# Side-chain changes in a minibinder against a Chryseobacterium DUF3828 protein

The target is a DUF3828 domain-containing protein from Chryseobacterium.

Target sequence: MKQVFFYLSIFLLFTSCIKNEPKPKALEADTEIAQKVKTLYATYGKSSDVIYNKPIPKDLFSPELEKTFQEAIDASKADIEKVKKSDHPTDKPLLMEGSIFTSLYEGYTTYKIKSVQLMGTKPVGMTADVTIDFENSQVSPKITWSDTVHLVNTLDSGWKVDNITFSEKFGGKNDLKSNLQSFISGAKK

Starting binder: VKVVVSDEDADELLRLFRADRAAYLARARELVGRGELTITVSGRRDLSEIFEAAGRAIERALR

Predicted structure:
């Protein structure tokens, strides 16, 4: 019966867990999930300029996402050079603009982690789906939305961002990988 | 806390949680990696807190 799943659902506030026993030694690096989310938004959460002016941080993204993101950057840079050499060098090239790592183009003023879902991934590893509640209070009424950051940790290699599922509130494609792939495809025309 | 696990595995995890917390953590990690255990927690949590919350939830649900 090890193939049968038992469905168990309990809602619990975790503020009281702070008073519990010290963490086991094997789990001392367990804060990495929240730290990777923090690093993601500290690096890319405010503007698109970092995308073109700094290399992608090592160990932030999964190999697949890093490759796709680099390909999108390269395609954008190639289009910039193509436009510069064209008959219309002042035309706007294809650029990744605004906040591409969260749903709202204008970005956020604050966020909090709402929940973490820990599960397995194939072929071997763990996945953490981190639901994040965002706010942009630079407008009135303020705008709120939720995104899900998908992290993977394959063979204890460390937690890495593998995708982001965006809020359906604003339309468009619903994840980062698909958006980057569409951008790459559009740049090849 | 939401825990999705088989009855058999929940019984095993409860026995380990009560008797040997290190063995509980090792087995729970293994079951997560196999896709046989899924844990959802509210708020910002590290991994040890996630597994502890799951063990307490199983204990509450079964006894």
């Amino acid at each position: 019966m090890k193939q049968v799943f038992f469905y168990l659902s309990i809602f619990l506030l975790f503020t009281s867990c702070i008073k519990n026993e010290p963490k086991p030694k094997a789990l001392e690096a367990d804060t990495e999930i929240a730290q990777k989310v923090k690093t993601l938004y500290a690096t890319y959460g405010k503007s698109s300029d970092v995308i073109y002016n700094k290399p992608i941080p090592k160990d932030l993204f999964s190999p697949e996402l890093e490759k796709t993101f680099q390909e999108a950057i390269d395609a954008s840079k190639a289009d910039i050079e193509k436009v510069k050499k064209s008959d219309h060098p002042t035309d706007k090239p294809l650029l990744m603009e605004g906040s591409i790592f969260t749903s709202l183009y204008e970005g956020y003023t604050t966020y909090k982690i709402k929940s973490v879902q820990l599960m397995g991934t194939k072929p071997v590893g763990m996945t953490a789906d981190v639901t994040i509640d965002f706010e942009n209070s630079q407008v009135s009424p303020k705008i709120t939305w939720s995104d899900t950051v998908h992290l993977v940790n394959t063979l204890d290699s460390g937690w890495k961002v593998d995708n982001i599922t965006f809020s359906e509130k604003f339309g468009g494609k619903n994840d980062l990988k698909s958006n980057l792939q569409s951008f790459i495809s559009g740049a090849k025309k | 806390v939401k825990v999705v696990v088989s009855d058999e595995d929940a019984d095993e995890l409860l026995r380990l949680f009560r008797a040997d917390r290190a063995a509980y953590l090792a087995r729970a990690r293994e079951l997560v990696g196999r896709g046989e255990l899924t844990i959802t927690v509210s708020g910002r949590r590290d991994l040890s807190e996630i597994f502890e919350a799951a063990g307490r939830a199983i204990e509450r649900a079964l006894r």

All structures and outcomes here are computed predictions, and none rests on a binding measurement.

## Design 1: Ser42→Asp

Ser42, on the binder's second strand, only grazes target Phe11, Lys114 and Ser115. What does aspartate do here?

Prediction: The model rates this design far less likely to bind than the starting binder, which remains the parent. It finds no reliable placement on the target, and serine's faint contacts do not explain why.

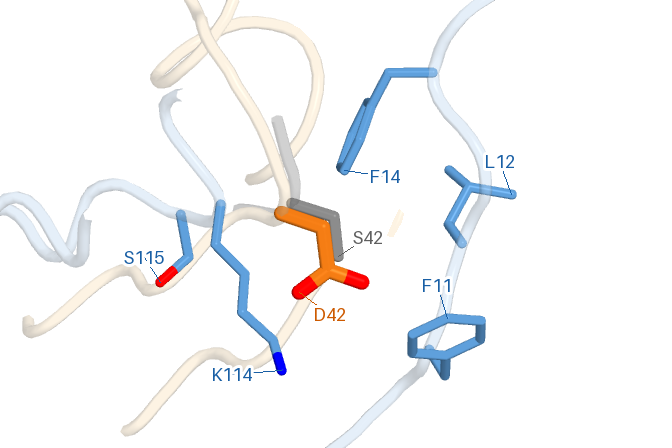
Ser42→Asp laid onto the parent's pose, with the old side chain gray, the new one orange, and target Phe11, Leu12, Phe14, Lys114 and Ser115 blue. The close-ups each come from a single predicted structure, whose polar contacts are dashed; some don't hold up in repeat predictions, and the text doesn't count them.

## Design 2: Arg44→Glu

Arg44, in the binder loop after the second strand, rests against target Ala34 and Ile113. What follows from reversing its charge?

Prediction: Binding becomes far more likely, by the model, and this design is the new parent. Glu44 keeps both contacts and adds a salt bridge to target Lys38. The binder shifts, bringing its Val41 against target Val116, while its Leu47 stops packing against target Asp30. Removing a positive charge near the lysine and supplying a partner for it probably accounts for the gain.

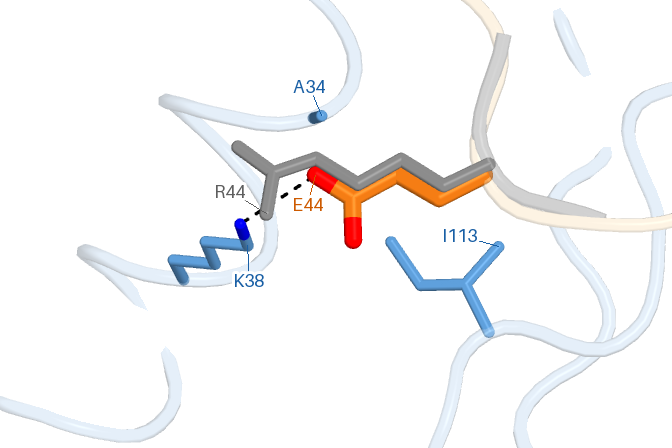
Arg44→Glu beside target Ala34, Lys38 and Ile113.

## Design 3: Leu47→Tyr

Leu47, in the binder's third helix, lies against target Leu118 and shares a backbone hydrogen bond with target Asp30. How does tyrosine compare?

Prediction: The design is computed to be much less likely to bind, so leucine stays. Tyr47 keeps the bond and touches target Asp30, Leu118, Met126 and Trp159, but binder Thr38 loses contact with target Met119. The ring may be too bulky for this site, even though it reaches more residues.

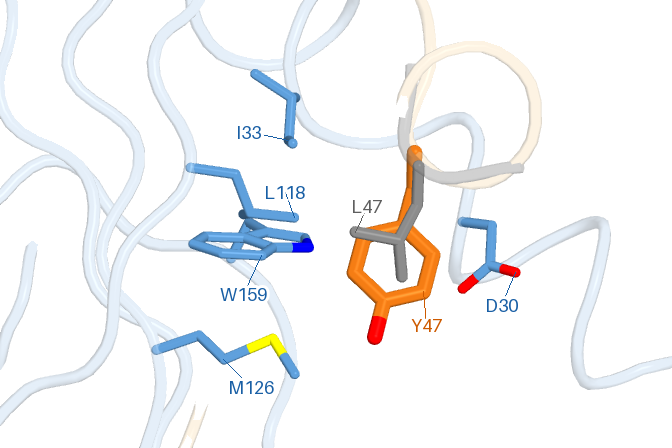
Leu47→Tyr among target Asp30, Ile33, Leu118, Met126 and Trp159.

## Design 4: Gly43→Tyr

Binder Gly43, just past the second strand, makes a backbone hydrogen bond with target Lys114. What happens when it gains an aromatic side chain?

Prediction: The modelled likelihood of binding falls steeply, and the parent is kept. No dependable arrangement of the complex emerges. Glycine allows close approaches and backbone angles that other residues resist, and this loop may need that freedom.

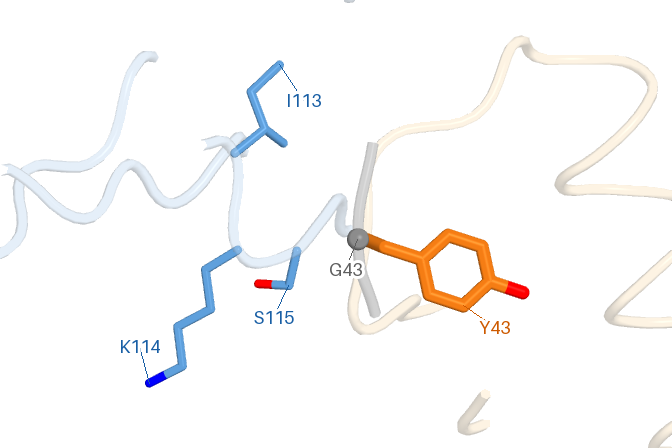
Gly43→Tyr laid onto the parent's pose, near target Ile113, Lys114 and Ser115.

## Design 5: Ser42→Asp with Glu44 present

In the parent carrying Glu44, binder Ser42 brushes target Lys114 and Ser115. How does aspartate fare in this setting?

Prediction: It leaves the binder about as likely to bind, by the model, and is not carried forward. Asp42 brushes the same two residues without forming a salt bridge, and binder Val41 loses its packing against target Val116. The contrast with Design 1 shows that the effect of a change can depend on its parent.

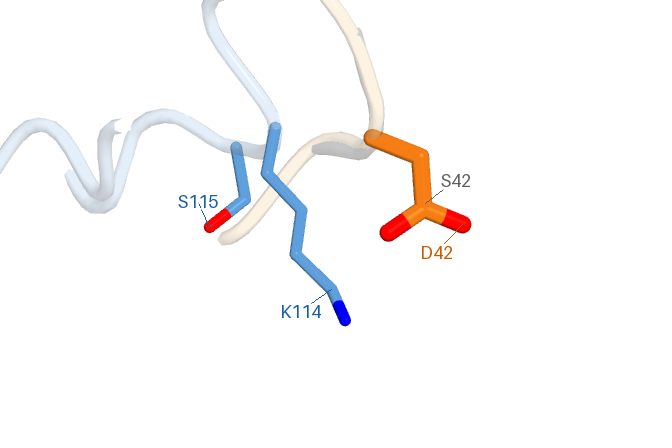
Ser42→Asp next to target Lys114 and Ser115.

## Design 6: Leu47→Phe

Binder Leu47 touches target Leu118 and bonds to the backbone of target Asp30. What about phenylalanine, which has tyrosine's ring without the hydroxyl?

Prediction: The model judges binding far less likely, and Leu47 is retained. Phe47 keeps the bond and meets target Asp30, Leu118 and Met126. The binder moves, losing the packing of its Thr38 on target Met119 and of its Val41 on target Val116. Since both aromatics do poorly, the ring is a more probable cause than the hydroxyl.

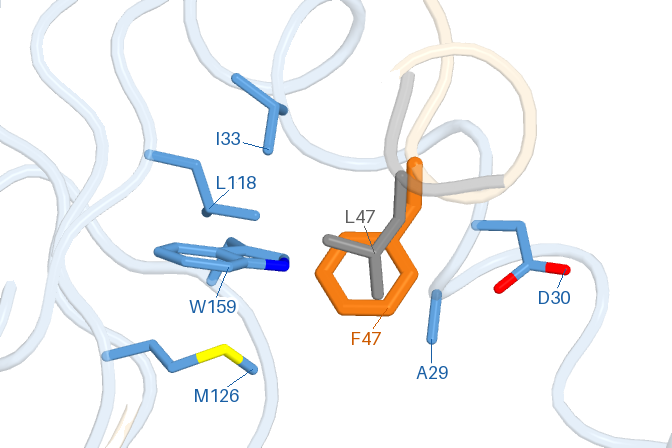
Leu47→Phe with the parent laid onto the new pose, among target Asp30, Ile33, Leu118, Met126 and Trp159.

## Design 7: Gly33→Glu

Gly33, in the binder's second helix, scarcely reaches target Gly120, Thr121, Gly125 and Met126. What is the effect of glutamate?

Prediction: This design is more likely to bind, by the model, and becomes the parent. The binder resettles with Glu33 against target Gly125 and Met126. No salt bridge appears, so the benefit may come from added packing or from glutamate's greater preference for a helix.

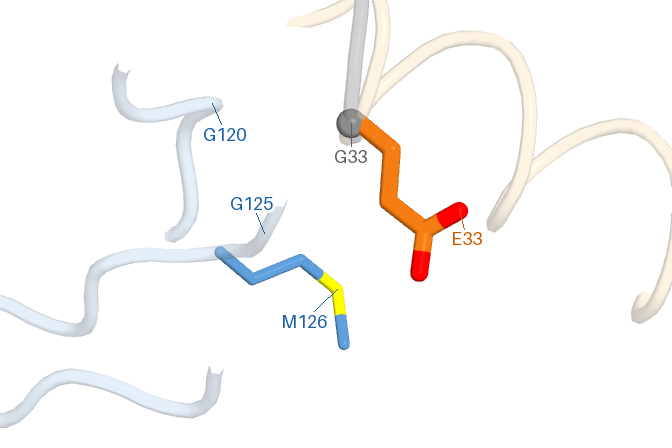
Gly33→Glu beside target Gly120, Gly125 and Met126.

## Design 8: Asp46→Glu

Asp46, in the loop before the binder's third helix, sits against target Asp30 and Thr31. Does lengthening it by one carbon matter?

Prediction: The computed chance of binding is essentially unchanged, and the parent stands. In a shifted pose, Glu46 touches target Thr31, Glu32, Ile33 and Ala34, and hydrogen-bonds to the target backbone at Ile33, Ala34 and Gln35. The cost of ordering a flexible, charged side chain and stripping its water may offset those bonds.

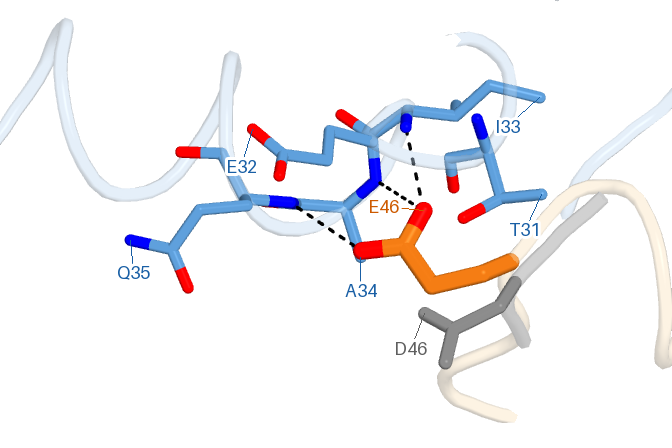
Asp46→Glu with the parent laid onto the new pose, along target Thr31 through Gln35.

## Design 9: Val32→Met

Val32, in the binder's second helix, nestles against target Leu118, Met119 and Met126 and shares a backbone hydrogen bond with target Gly120. How does a longer hydrophobic residue do?

Prediction: Methionine makes binding much less likely in the model, so valine remains. Met32 keeps all the same partners, but the pose shifts. The contacts alone give no explanation, though the longer chain may push the helix out of position.

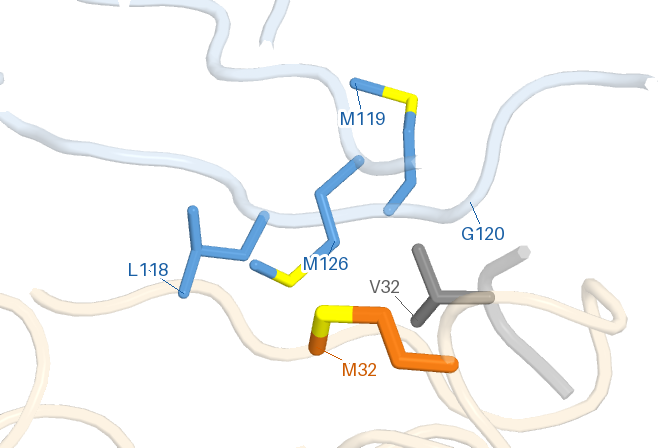
Val32→Met against target Leu118, Met119, Gly120 and Met126.

## Design 10: Phe51→Val

Phe51, in the binder's third helix, leans on target Leu118. What happens with the smaller valine?

Prediction: The design is far less likely to bind, by the model, and is set aside. Val51 hardly reaches Leu118, the binder shifts, and its Arg29 no longer packs against target Met126. Phenylalanine's reach seems necessary to cover this hydrophobic patch.

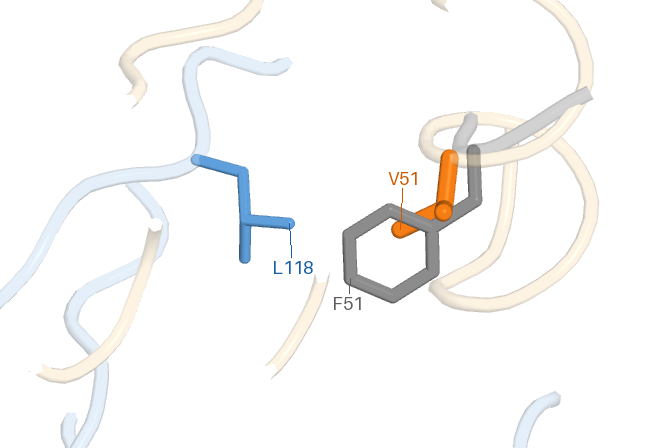
Phe51→Val near target Leu118, with the parent laid onto the new pose.

## Design 11: Ile39→His

Ile39, on the binder's second strand, pairs with target Leu118 through a backbone hydrogen bond. Does its side chain make a difference?

Prediction: With histidine, the predicted likelihood of binding drops sharply, so Ile39 stays. The model cannot place this binder with confidence. Isoleucine is hydrophobic and favors strands, so it may hold the backbone in shape for pairing in a way that polar histidine does not.

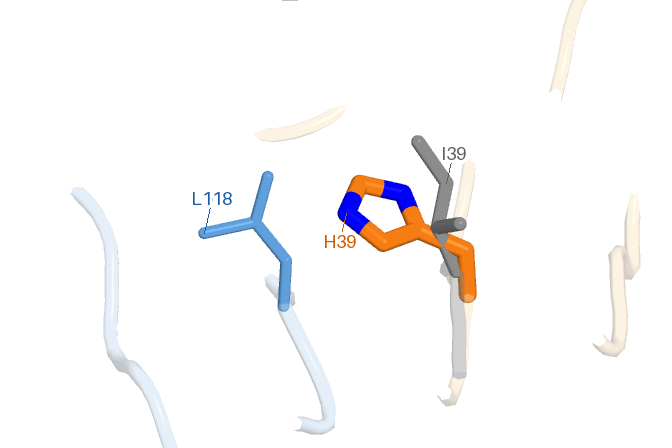
Ile39→His laid onto the parent's pose, beside target Leu118.

## Design 12: Ser42→Trp

Binder Ser42 makes only glancing contact with target Lys114 and Ser115. What does the largest side chain do here?

Prediction: The model finds binding about equally likely, and serine is kept. The pose adjusts and Trp42 rests on Ser115. This position probably stays exposed enough to accept a ring without gaining much from it.

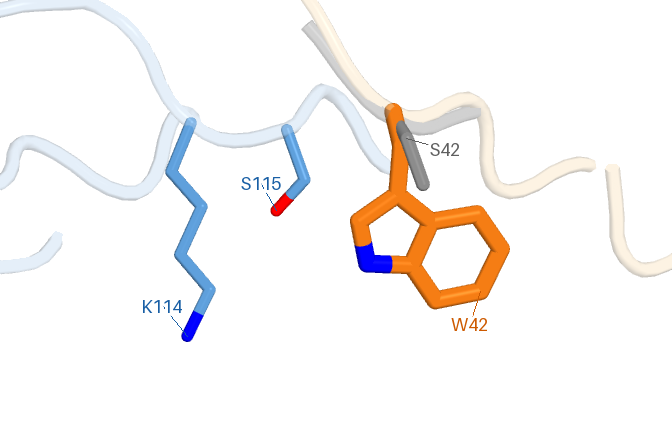
Ser42→Trp alongside target Lys114 and Ser115.

## Design 13: Asp46→Ser

Binder Asp46 lies against target Asp30 and Thr31. How does a small, neutral, polar residue compare?

Prediction: Serine makes the design more likely to bind, by the model, and it takes over as parent. With a shift in pose, Ser46 keeps both contacts and hydrogen-bonds to Asp30. Replacing a negative charge beside that aspartate with a hydrogen-bond donor is the likely benefit, one that glutamate could not offer.

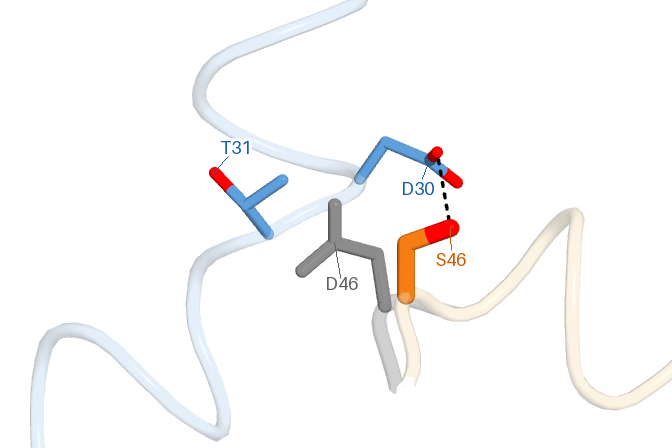
Asp46→Ser next to target Asp30 and Thr31.

## Design 14: Glu44→Gln

Binder Glu44 touches target Ala34 and Ile113 and forms a salt bridge with target Lys38. What if it keeps its shape but loses its charge?

Prediction: Binding is computed to be about as likely as before, and the parent keeps Glu44. Gln44 preserves the packing and hydrogen-bonds to Lys38. This suggests that the gain in Design 2 comes from replacing arginine with a compatible partner for the lysine, charged or not.

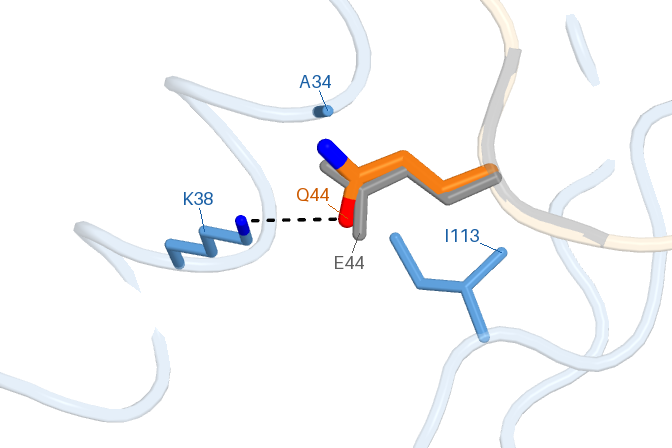
Glu44→Gln with the parent laid onto the new pose, near target Ala34, Lys38 and Ile113.

## Design 15: Val32→Tyr

Binder Val32 contacts target Leu118, Met119 and Met126 and bonds to the backbone of target Gly120. What comes of placing tyrosine here?

Prediction: By the model, this design is much less likely to bind, and valine is retained. Tyr32 keeps those contacts, presses on target Gly120 and hydrogen-bonds to the backbone of target Thr127. Binder Glu33 trades target Gly125 for Met126. Together with the methionine result, this suggests a site sized for a compact residue.

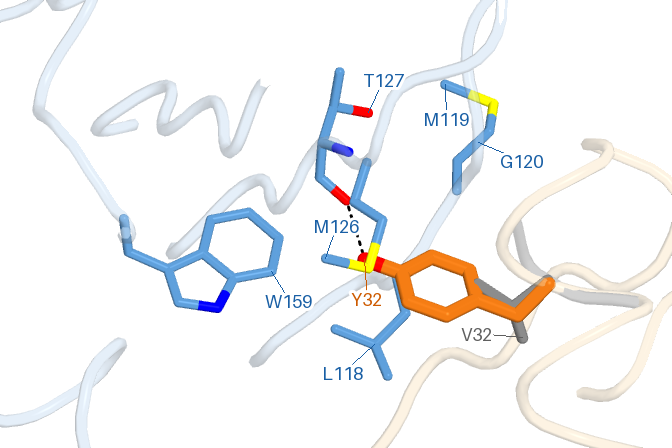
Val32→Tyr with the parent laid onto the new pose, among target Leu118, Met119, Gly120, Met126, Thr127 and Trp159.

## Gly33→Glu + Arg44→Glu + Asp46→Ser

Design 13 carries these three changes and ranks best in the series. The model is confident of its interface and rates it far more likely to bind than the starting binder.

Final binder: VKVVVSDEDADELLRLFRADRAAYLARARELVERGELTITVSGERSLSEIFEAAGRAIERALR

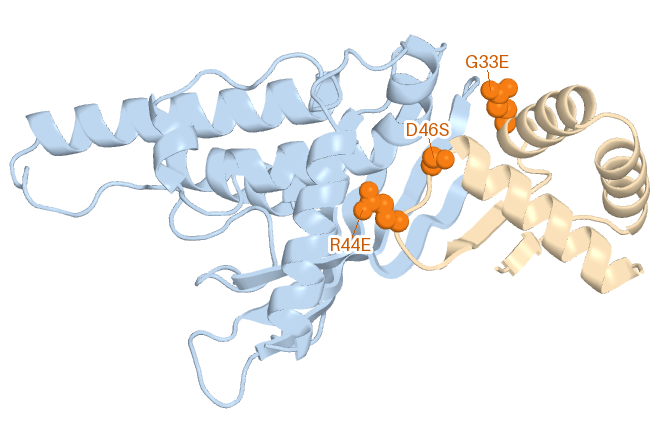
The whole complex, with the target pale blue, the binder pale orange, and binder Glu33, Glu44 and Ser46 as orange spheres.

## What this target wants from a binder

The predictions favor a binder that pairs with the target's strand, with binder Ile39, Val41 and Gly43 making backbone hydrogen bonds to target Leu118, Val116 and Lys114, respectively. They favor keeping strand-forming isoleucine at 39 and glycine at 43. Binder position 42 gains nothing from aspartate or tryptophan, and aspartate is costly in the starting sequence.

Around target Leu118, the model prefers hydrophobic binder residues of particular sizes: compact valine at 32, aliphatic leucine at 47 and large phenylalanine at 51. At the edge of this patch, it prefers glutamate to glycine at binder position 33.

Facing the target's helix, it favors glutamate or glutamine at binder position 44, near target Lys38, and a small hydrogen-bond donor at 46, near target Asp30.

In the binder, the predictions argue against arginine at 44, extra bulk at 32 or 43, aromatic rings at 47, histidine at 39 and a small residue at 51. Added contacts alone do not make a design more likely to bind in the model.